# Mutating a nanobody against an arthropod BED-type domain-containing protein

The binder, a 114-residue nanobody, covers a surface of an arthropod BED-type domain-containing protein where a helix lies beside loops bearing acidic and aromatic side chains.

Target sequence: MGRKKKKLSKPWCWYCNREFDDEQILIQHQKAKHFKCSICHKKLFTGPGLAIHCMQVHKETIDKVPHALPHRNSIDIEIYGIEGIPEQDLIQHEKQGSYNGNSDGNPHNTDSRTDKMAINY

Starting nanobody: QVQLVETGGGLVQPGGSLRLSCTASGFTFSSSIMTWYRQAPGKQRELVAVIMSRLDLTNYTDSVRGRFTISRDNTKNMVYLQMNSLKPEDTAVYYCNVFRSSSWGQGTQVTVSS

Backbone model:
């Protein structure tokens, strides 16, 4: 982690592209919007945590993070605030500046479920 | 090939403590979510504890919260389960695993008897 451009951007949610004033607010957004169990309303810390909870407590399999963009809904990737975001998505977010506009490059593309670069294992 | 070796089980009296260890190989340990499960006689295997690969986030099943502590050592590819205030209902074979793996080790027997 040494790139100044990452520190100049507002914290943002990989799952839905919303920006926040600080990382703690982002983390609370993720817990409430993306990592809340629909059965018992418990808020988990990550997508894998939600998946583990649902299977073990409710015997329910989930395979998508709720309320996430279709190409950013993998339940297997560990995202906590800005930590764990795939590097190509960090670069693309910084190129766009904010939500503003059409950047060149590949903004619309790869299904993240099949992109091995999006998984940090 | 995921390989998991659990050690540290044994016979202990109620109120006692044990520390389980799990040595893992065949995958990138430092970026993997690690778990402990247990299986009591006649019951299904159940989740006990989870440790994330980042930020040292942990979670526990309610029956062990406050008594068990999961931890990891990424330099040794090891995950641990410190079990305190053991009760007879904690008697089970304990298994470690990595999230979503279908490969299992032999487990380590923990017996808590009065």
């Amino acid at each position: 982690m040494g790139r100044k451009k990452k520190k100049l951007s507002k914290p943002w949610c990989w799952y839905c592209n919303r920006e926040f004033d600080d990382e703690q607010i982002l983390i609370q957004h993720q817990k409430a919007k993306h990592f809340k169990c629909s059965i018992c309303h418990k808020k988990l810390f990550t997508g894998p945590g939600l998946a583990i909870h649902c299977m073990q407590v409710h015997k329910e399999t989930i395979d998508k993070v709720p309320h996430a963009l279709p190409h950013r809904n993998s339940i297997d990737i560990e995202i906590y605030g800005i930590e764990g975001i795939p590097e190509q998505d960090l670069i693309q977010h910084e190129k766009q500046g904010s939500y503003n506009g059409n950047s060149d490059g590949n903004p619309h593309n790869t299904d993240s479920r099949t992109d091995k670069m999006a998984i940090n294992y | 090939q995921v390989q998991l070796v659990e050690t540290g089980g044994g016979l202990v009296q109620p109120g006692g403590s044990l520390r389980l260890s799990c040595t893992a190989s065949g995958f990138t340990f430092s970026s993997s979510i690690m778990t402990w499960y247990r299986q009591a006689p006649g019951k299904q295997r159940e989740l006990v504890a989870v440790i994330m690969s980042r930020l040292d986030l942990t979670n526990y099943t309610d029956s062990v919260r406050g008594r068990f502590t999961i931890s990891r050592d990424n330099t040794k590819n090891m995950v641990y389960l410190q079990m305190n205030s053991l009760k007879p209902e904690d008697t089970a074979v304990y298994y470690c695993n990595v999230f979503r793996s279908s490969s299992w080790g032999q487990g380590t027997q923990v017996t808590v008897s009065s």

Numbering runs sequentially along each chain and follows no antibody scheme. At the start, binder I33, L47, V50 and F99 cover P48, I52 and Q56 of the target helix. The binder's CDR2 reaches target loop residues F45, E78, Y80 and G84, and R100 in CDR3 forms a salt bridge with target D76.

All structures and binding changes here are computed predictions, not laboratory measurements. Each step mutates the best design so far, called the template, and is compared with it.

## Step 1: N59->Y

N59->Y in CDR2 is predicted to strengthen binding. The asparagine has no steady target contact, whereas the tyrosine packs against I52 and Q56 of the target helix, and the pose shifts. The larger ring probably covers helix surface that asparagine cannot reach. Y59 enters the template.

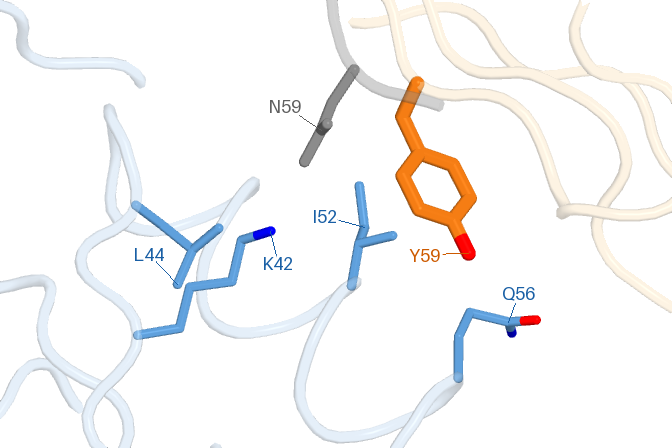
N59->Y near target I52 and Q56, with the old side chain in gray, the new one in orange and target residues in blue. Here and below, any dashes link polar atoms that lie close in one sampled model; the discussion ignores those that don't recur across predictions.

## Step 2: M52->N/F99->W

With M52->N/F99->W, predicted affinity is lower. In CDR2, N52 keeps the methionine's contact with target E78 and adds a hydrogen bond to it. In CDR3, W99 still meets target P48 but trades I52 for D76. Giving up a hydrophobic partner may be costly, although the two mutations cannot be separated. Neither is kept.

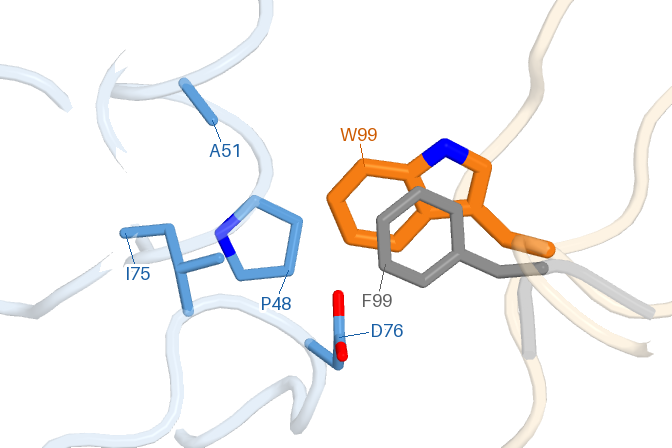
F99->W near target P48 and D76, with the old binder laid onto the new pose.

## Step 3: F99->I/R100->P

F99->I/R100->P in CDR3 is predicted to be severely damaging. In the template, F99 rests on target P48 and I52 while R100 pairs with D76. The mutant yields no reliable pose, so its contacts are unknown. It lacks both the ring and the positive charge, and proline restricts the backbone; any of these could matter. The template stands.

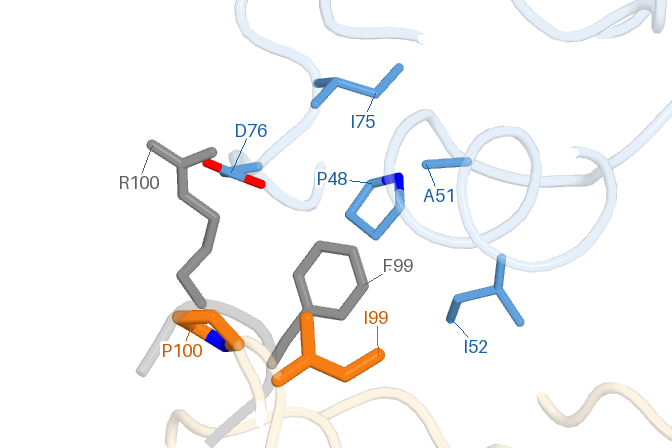
F99->I/R100->P with target P48, I52 and D76.

## Step 4: V50->P

V50->P in CDR2 is expected to hurt. Proline touches target I52 as valine does, but the pose shifts and binder Y59 loses its own contact with I52. Proline has no backbone NH and may distort the segment that positions its neighbors. V50 stays.

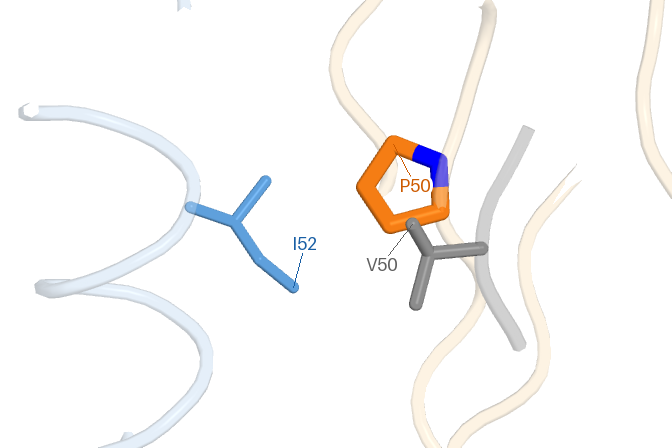
V50->P beside target I52.

## Step 5: M52->G

The M52->G design ranks higher. Methionine lies against target E78, which glycine only grazes. Nearby, binder R54 replaces its packing on target G84 with a hydrogen bond to that residue's backbone, and binder L55 gains target E83. Removing the side chain may give CDR2 room or flexibility to settle against the target loop. G52 is carried forward.

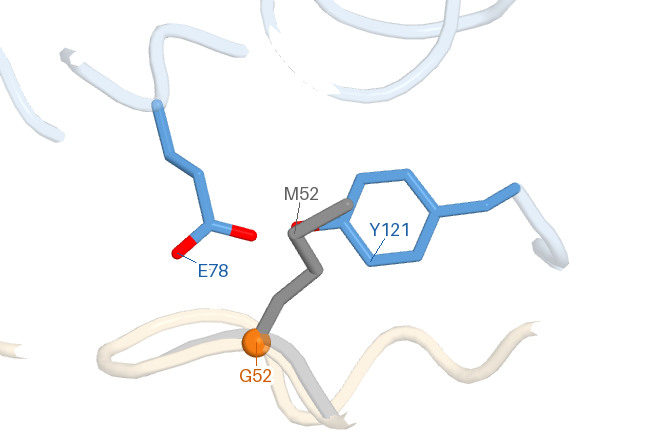
M52->G near target E78 and Y121, with the old binder laid onto the new pose.

## Step 6: G52->A/L55->I

G52->A/L55->I is predicted to weaken binding. Like glycine, A52 hardly reaches target E78. I55 keeps the leucine's contact with target Y80 but exchanges E83 for F45. Binder R54 gains packing and hydrogen bonds at E78 while losing its bond to the G84 backbone. The loop's contacts are thus redistributed, and the cost cannot be assigned to either mutation. Both are dropped.

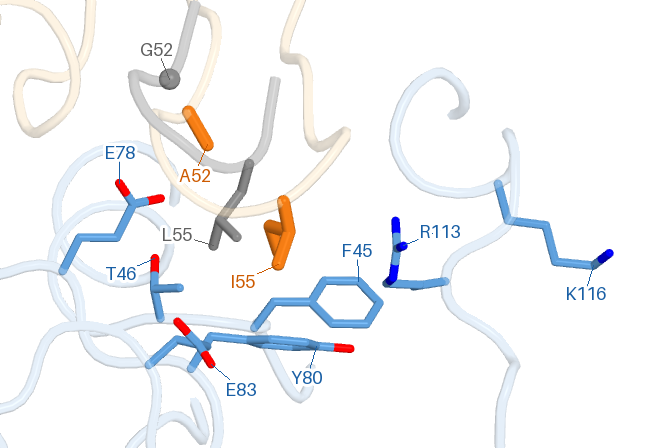
G52->A/L55->I with target F45, E78, Y80 and E83.

## Step 7: L57->I

Predicted affinity falls with L57->I in CDR2. In this template, leucine packs against I119 and Y121 at the target's C-terminus. Isoleucine merely brushes target F45, T46, E78 and Y80, and binder R100 loses contact with target I75. The two side chains are isomers, so the difference probably lies in shape, with isoleucine branching closer to the backbone. L57 is retained.

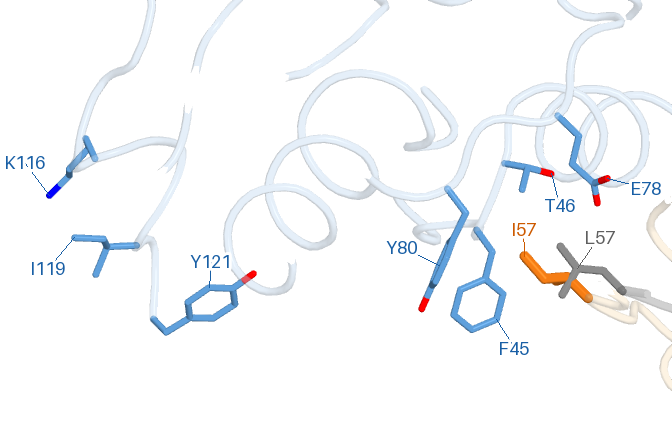
L57->I among target F45, E78, Y80, I119 and Y121.

## Step 8: L57->G

L57->G ranks far lower. The side chain that meets target I119 and Y121 is gone, and the model cannot place the binder with confidence. Lost hydrophobic packing and a looser backbone are both plausible causes. The template is unchanged.

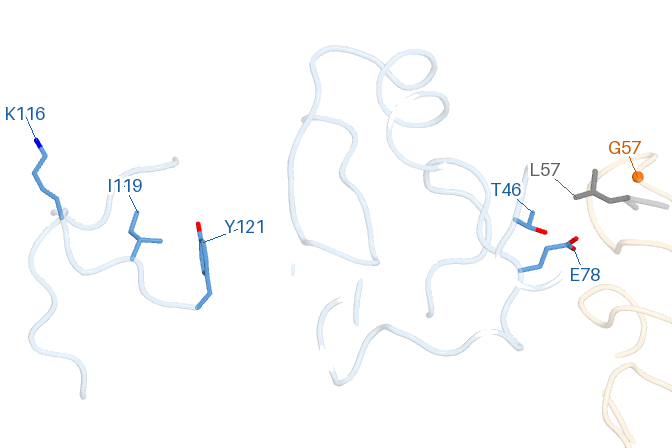
L57->G with target E78, I119 and Y121.

## Step 9: D56->V

D56->V in CDR2 is expected to help. Aspartate has no lasting target contact, while valine packs against target Y80. The pose shifts: binder L55 leaves Y80, Y59 leaves target Y121, and R54 loses its hydrogen bond to G84. A nonpolar group on the aromatic ring, perhaps aided by removing a negative charge near an acidic loop, appears to outweigh these losses. V56 joins the template.

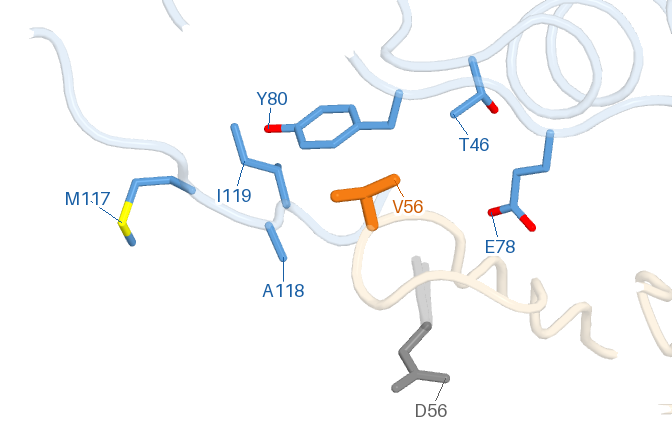
D56->V near target E78 and Y80, with the old binder laid onto the new pose.

## Step 10: V56->K/L57->N

The pair V56->K/L57->N lowers predicted affinity. K56 gives up the valine's contact with target Y80 and finds no stable partner. L57, which now lies against target E78, becomes an asparagine that hydrogen-bonds to E78 and Y121 and packs on the latter. The pose moves and binder L55 returns to Y80. The new polar contacts seem not to repay the loss of two hydrophobic side chains, and the pair is discarded.

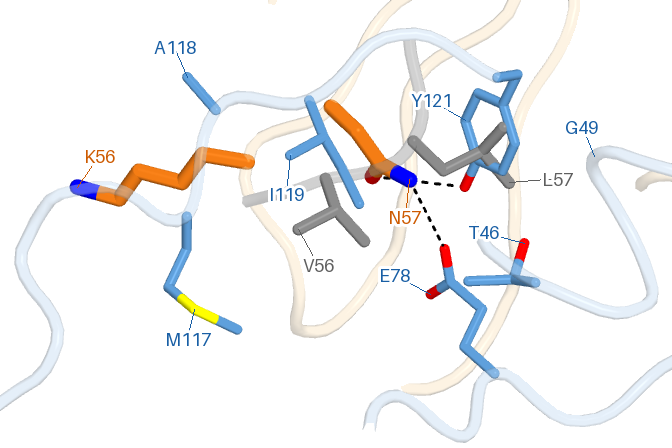
V56->K/L57->N near target E78 and Y121.

## Step 11: Y59->H

Y59->H is predicted to bind more weakly. Both rings contact target I52 and Q56, so the contacts alone do not explain the result. The smaller, more polar imidazole may cover I52 less effectively. Y59 remains.

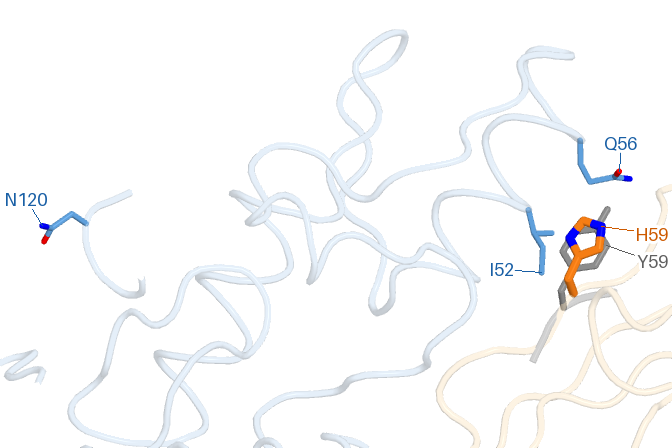
Y59->H beside target I52 and Q56.

## Step 12: L57->H

L57->H is expected to hurt badly. Where leucine meets target E78, histidine contacts F45, I119 and Y121 and hydrogen-bonds to Y121. The pose shifts, and binder V56 comes off target Y80. Together with the isoleucine and glycine results, this suggests that position 57 needs leucine's particular shape and nonpolar character. The mutation is not kept.

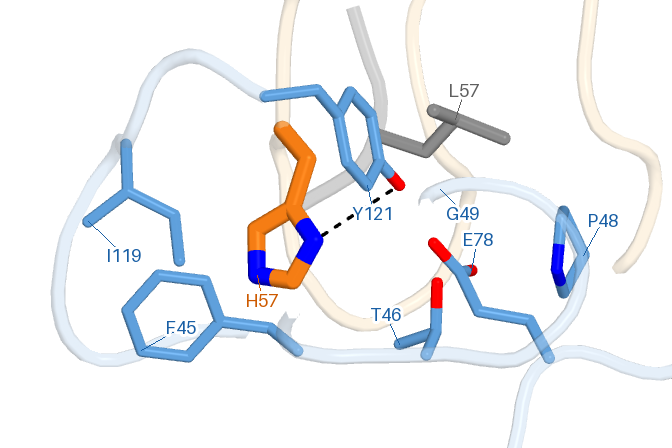
L57->H with target F45, E78, I119 and Y121.

## Step 13: R54->K

R54->K in CDR2 is predicted to be tolerated, ranking about level with the template. Arginine packs against target E78 and E83 and has a backbone hydrogen bond to E78; lysine keeps only the E78 packing. The other contacts apparently add little, or the conserved charge masks their loss. The template keeps R54.

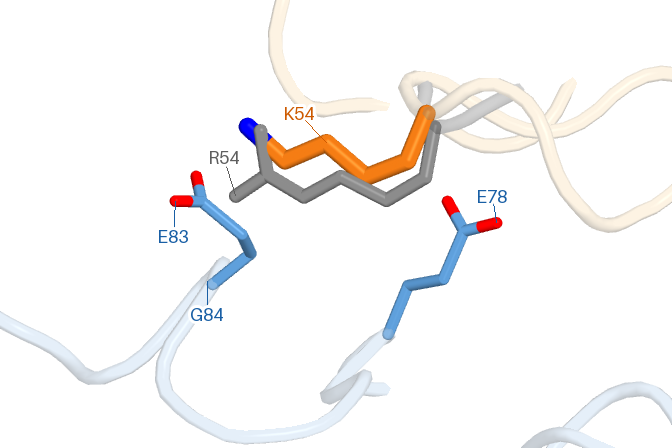
R54->K near target E78, E83 and G84.

## Step 14: G52->L

Predicted affinity is much lower with G52->L. Leucine presses against target E78, which glycine scarcely touches, and the pose shifts. Binder R54 gains target G84, and L55 displaces V56 as the contact to target Y80. Since glycine also outranks methionine here, bulk beside E78 probably interferes with the seating of CDR2. G52 stays.

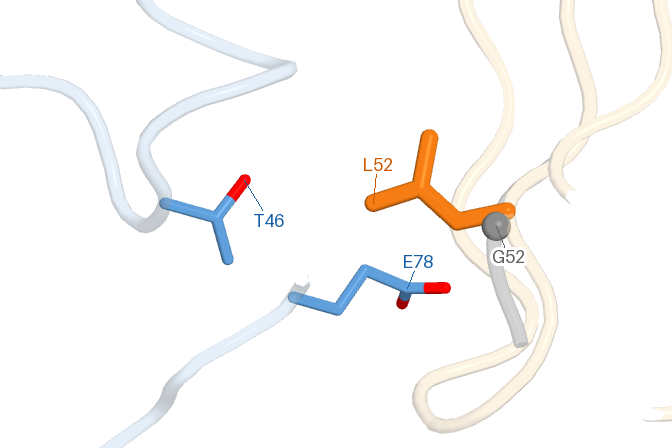
G52->L near target T46 and E78.

## Step 15: I33->V/R54->Y

I33->V/R54->Y is predicted to be advantageous. In CDR1, V33 keeps the isoleucine's contacts with target P48 and E78. Y54 lacks the arginine's backbone hydrogen bond to E78, but spreads across target E78, Y80, E83 and G84 and hydrogen-bonds to the G84 backbone.

Elsewhere, binder L57 gains target I52, F99 gains D76, and R100 forms a salt bridge with D63, while S53 loses a hydrogen bond to E78. The ring's broad coverage is a plausible contributor, but neither mutation is tested alone. Both enter the template.

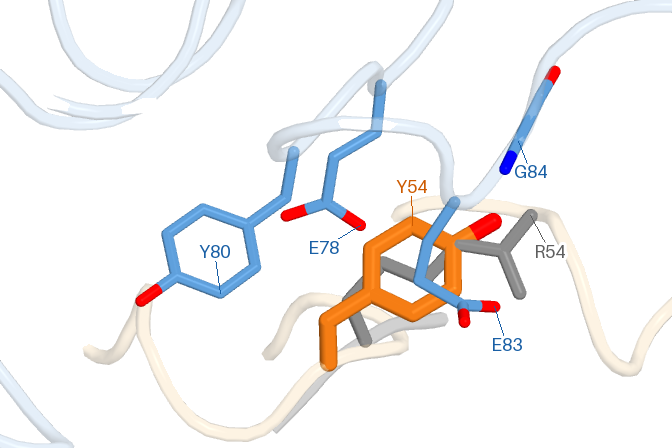
R54->Y with target E78, Y80, E83 and G84.

## Step 16: S53->A/Y59->F

S53->A/Y59->F in CDR2 raises predicted affinity. A53 preserves the serine's backbone hydrogen bond to target E78, which needs no side chain. F59 stays against target I52 and Q56 but loses the tyrosine's hydrogen bond to Q56. Each mutation removes a hydroxyl, which may make the interface cheaper to bury, though the contacts show no clear source for the gain. Both are kept.

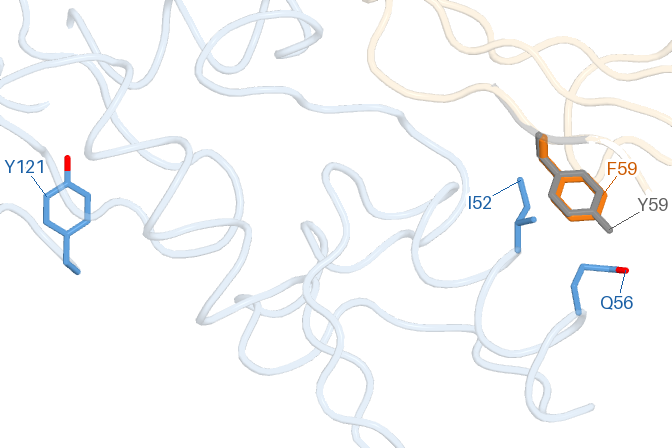
Y59->F near target I52, Q56 and Y121.

## The resulting design

The best design is that of step 16, which differs from the start by I33->V/M52->G/S53->A/R54->Y/D56->V/N59->F. It ranks far higher than the starting nanobody, and its interface is predicted with confidence.

Final sequence: QVQLVETGGGLVQPGGSLRLSCTASGFTFSSSVMTWYRQAPGKQRELVAVIGAYLVLTFYTDSVRGRFTISRDNTKNMVYLQMNSLKPEDTAVYYCNVFRSSSWGQGTQVTVSS

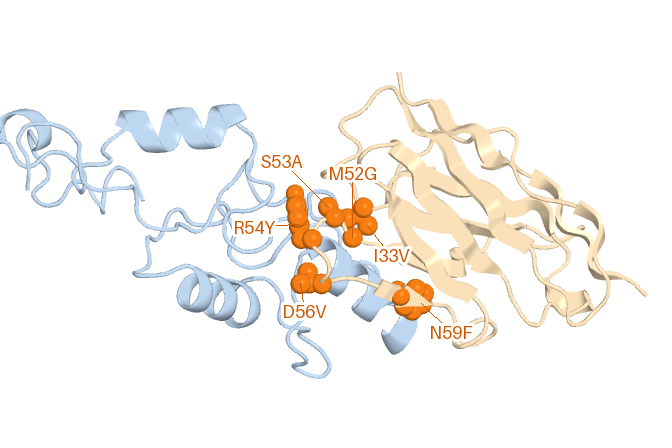
The whole final complex, with the target in pale blue, the binder in pale orange and side chains that differ from the start as orange spheres.

## What the predictions favor

On the target helix, the predictions favor nonpolar cover for P48, G49, I52 and Q56, supplied by binder V33, L47, V50, L57, F59 and F99. Position 59 does best with a six-membered aromatic ring. Position 57 favors leucine over every replacement tried.

On the target loops, they favor a small hydrophobic residue at binder 56, against F45 and Y80. Glycine is preferred at 52, beside E78, while the backbone of 53 supplies a hydrogen bond to that glutamate. The best design lays Y54 across target E78, Y80, E83 and G84 and retains the salt bridge from R100 to target D76, although neither Y54 nor R100 is tested in isolation.

The predictions argue against bulk at binder 52, proline at 50, histidine at 59, polar replacements at 56 and 57, and replacing F99 and R100 together. Several designs that gain hydrogen bonds rank lower, so well-fitted nonpolar packing appears to be the better guide on this surface.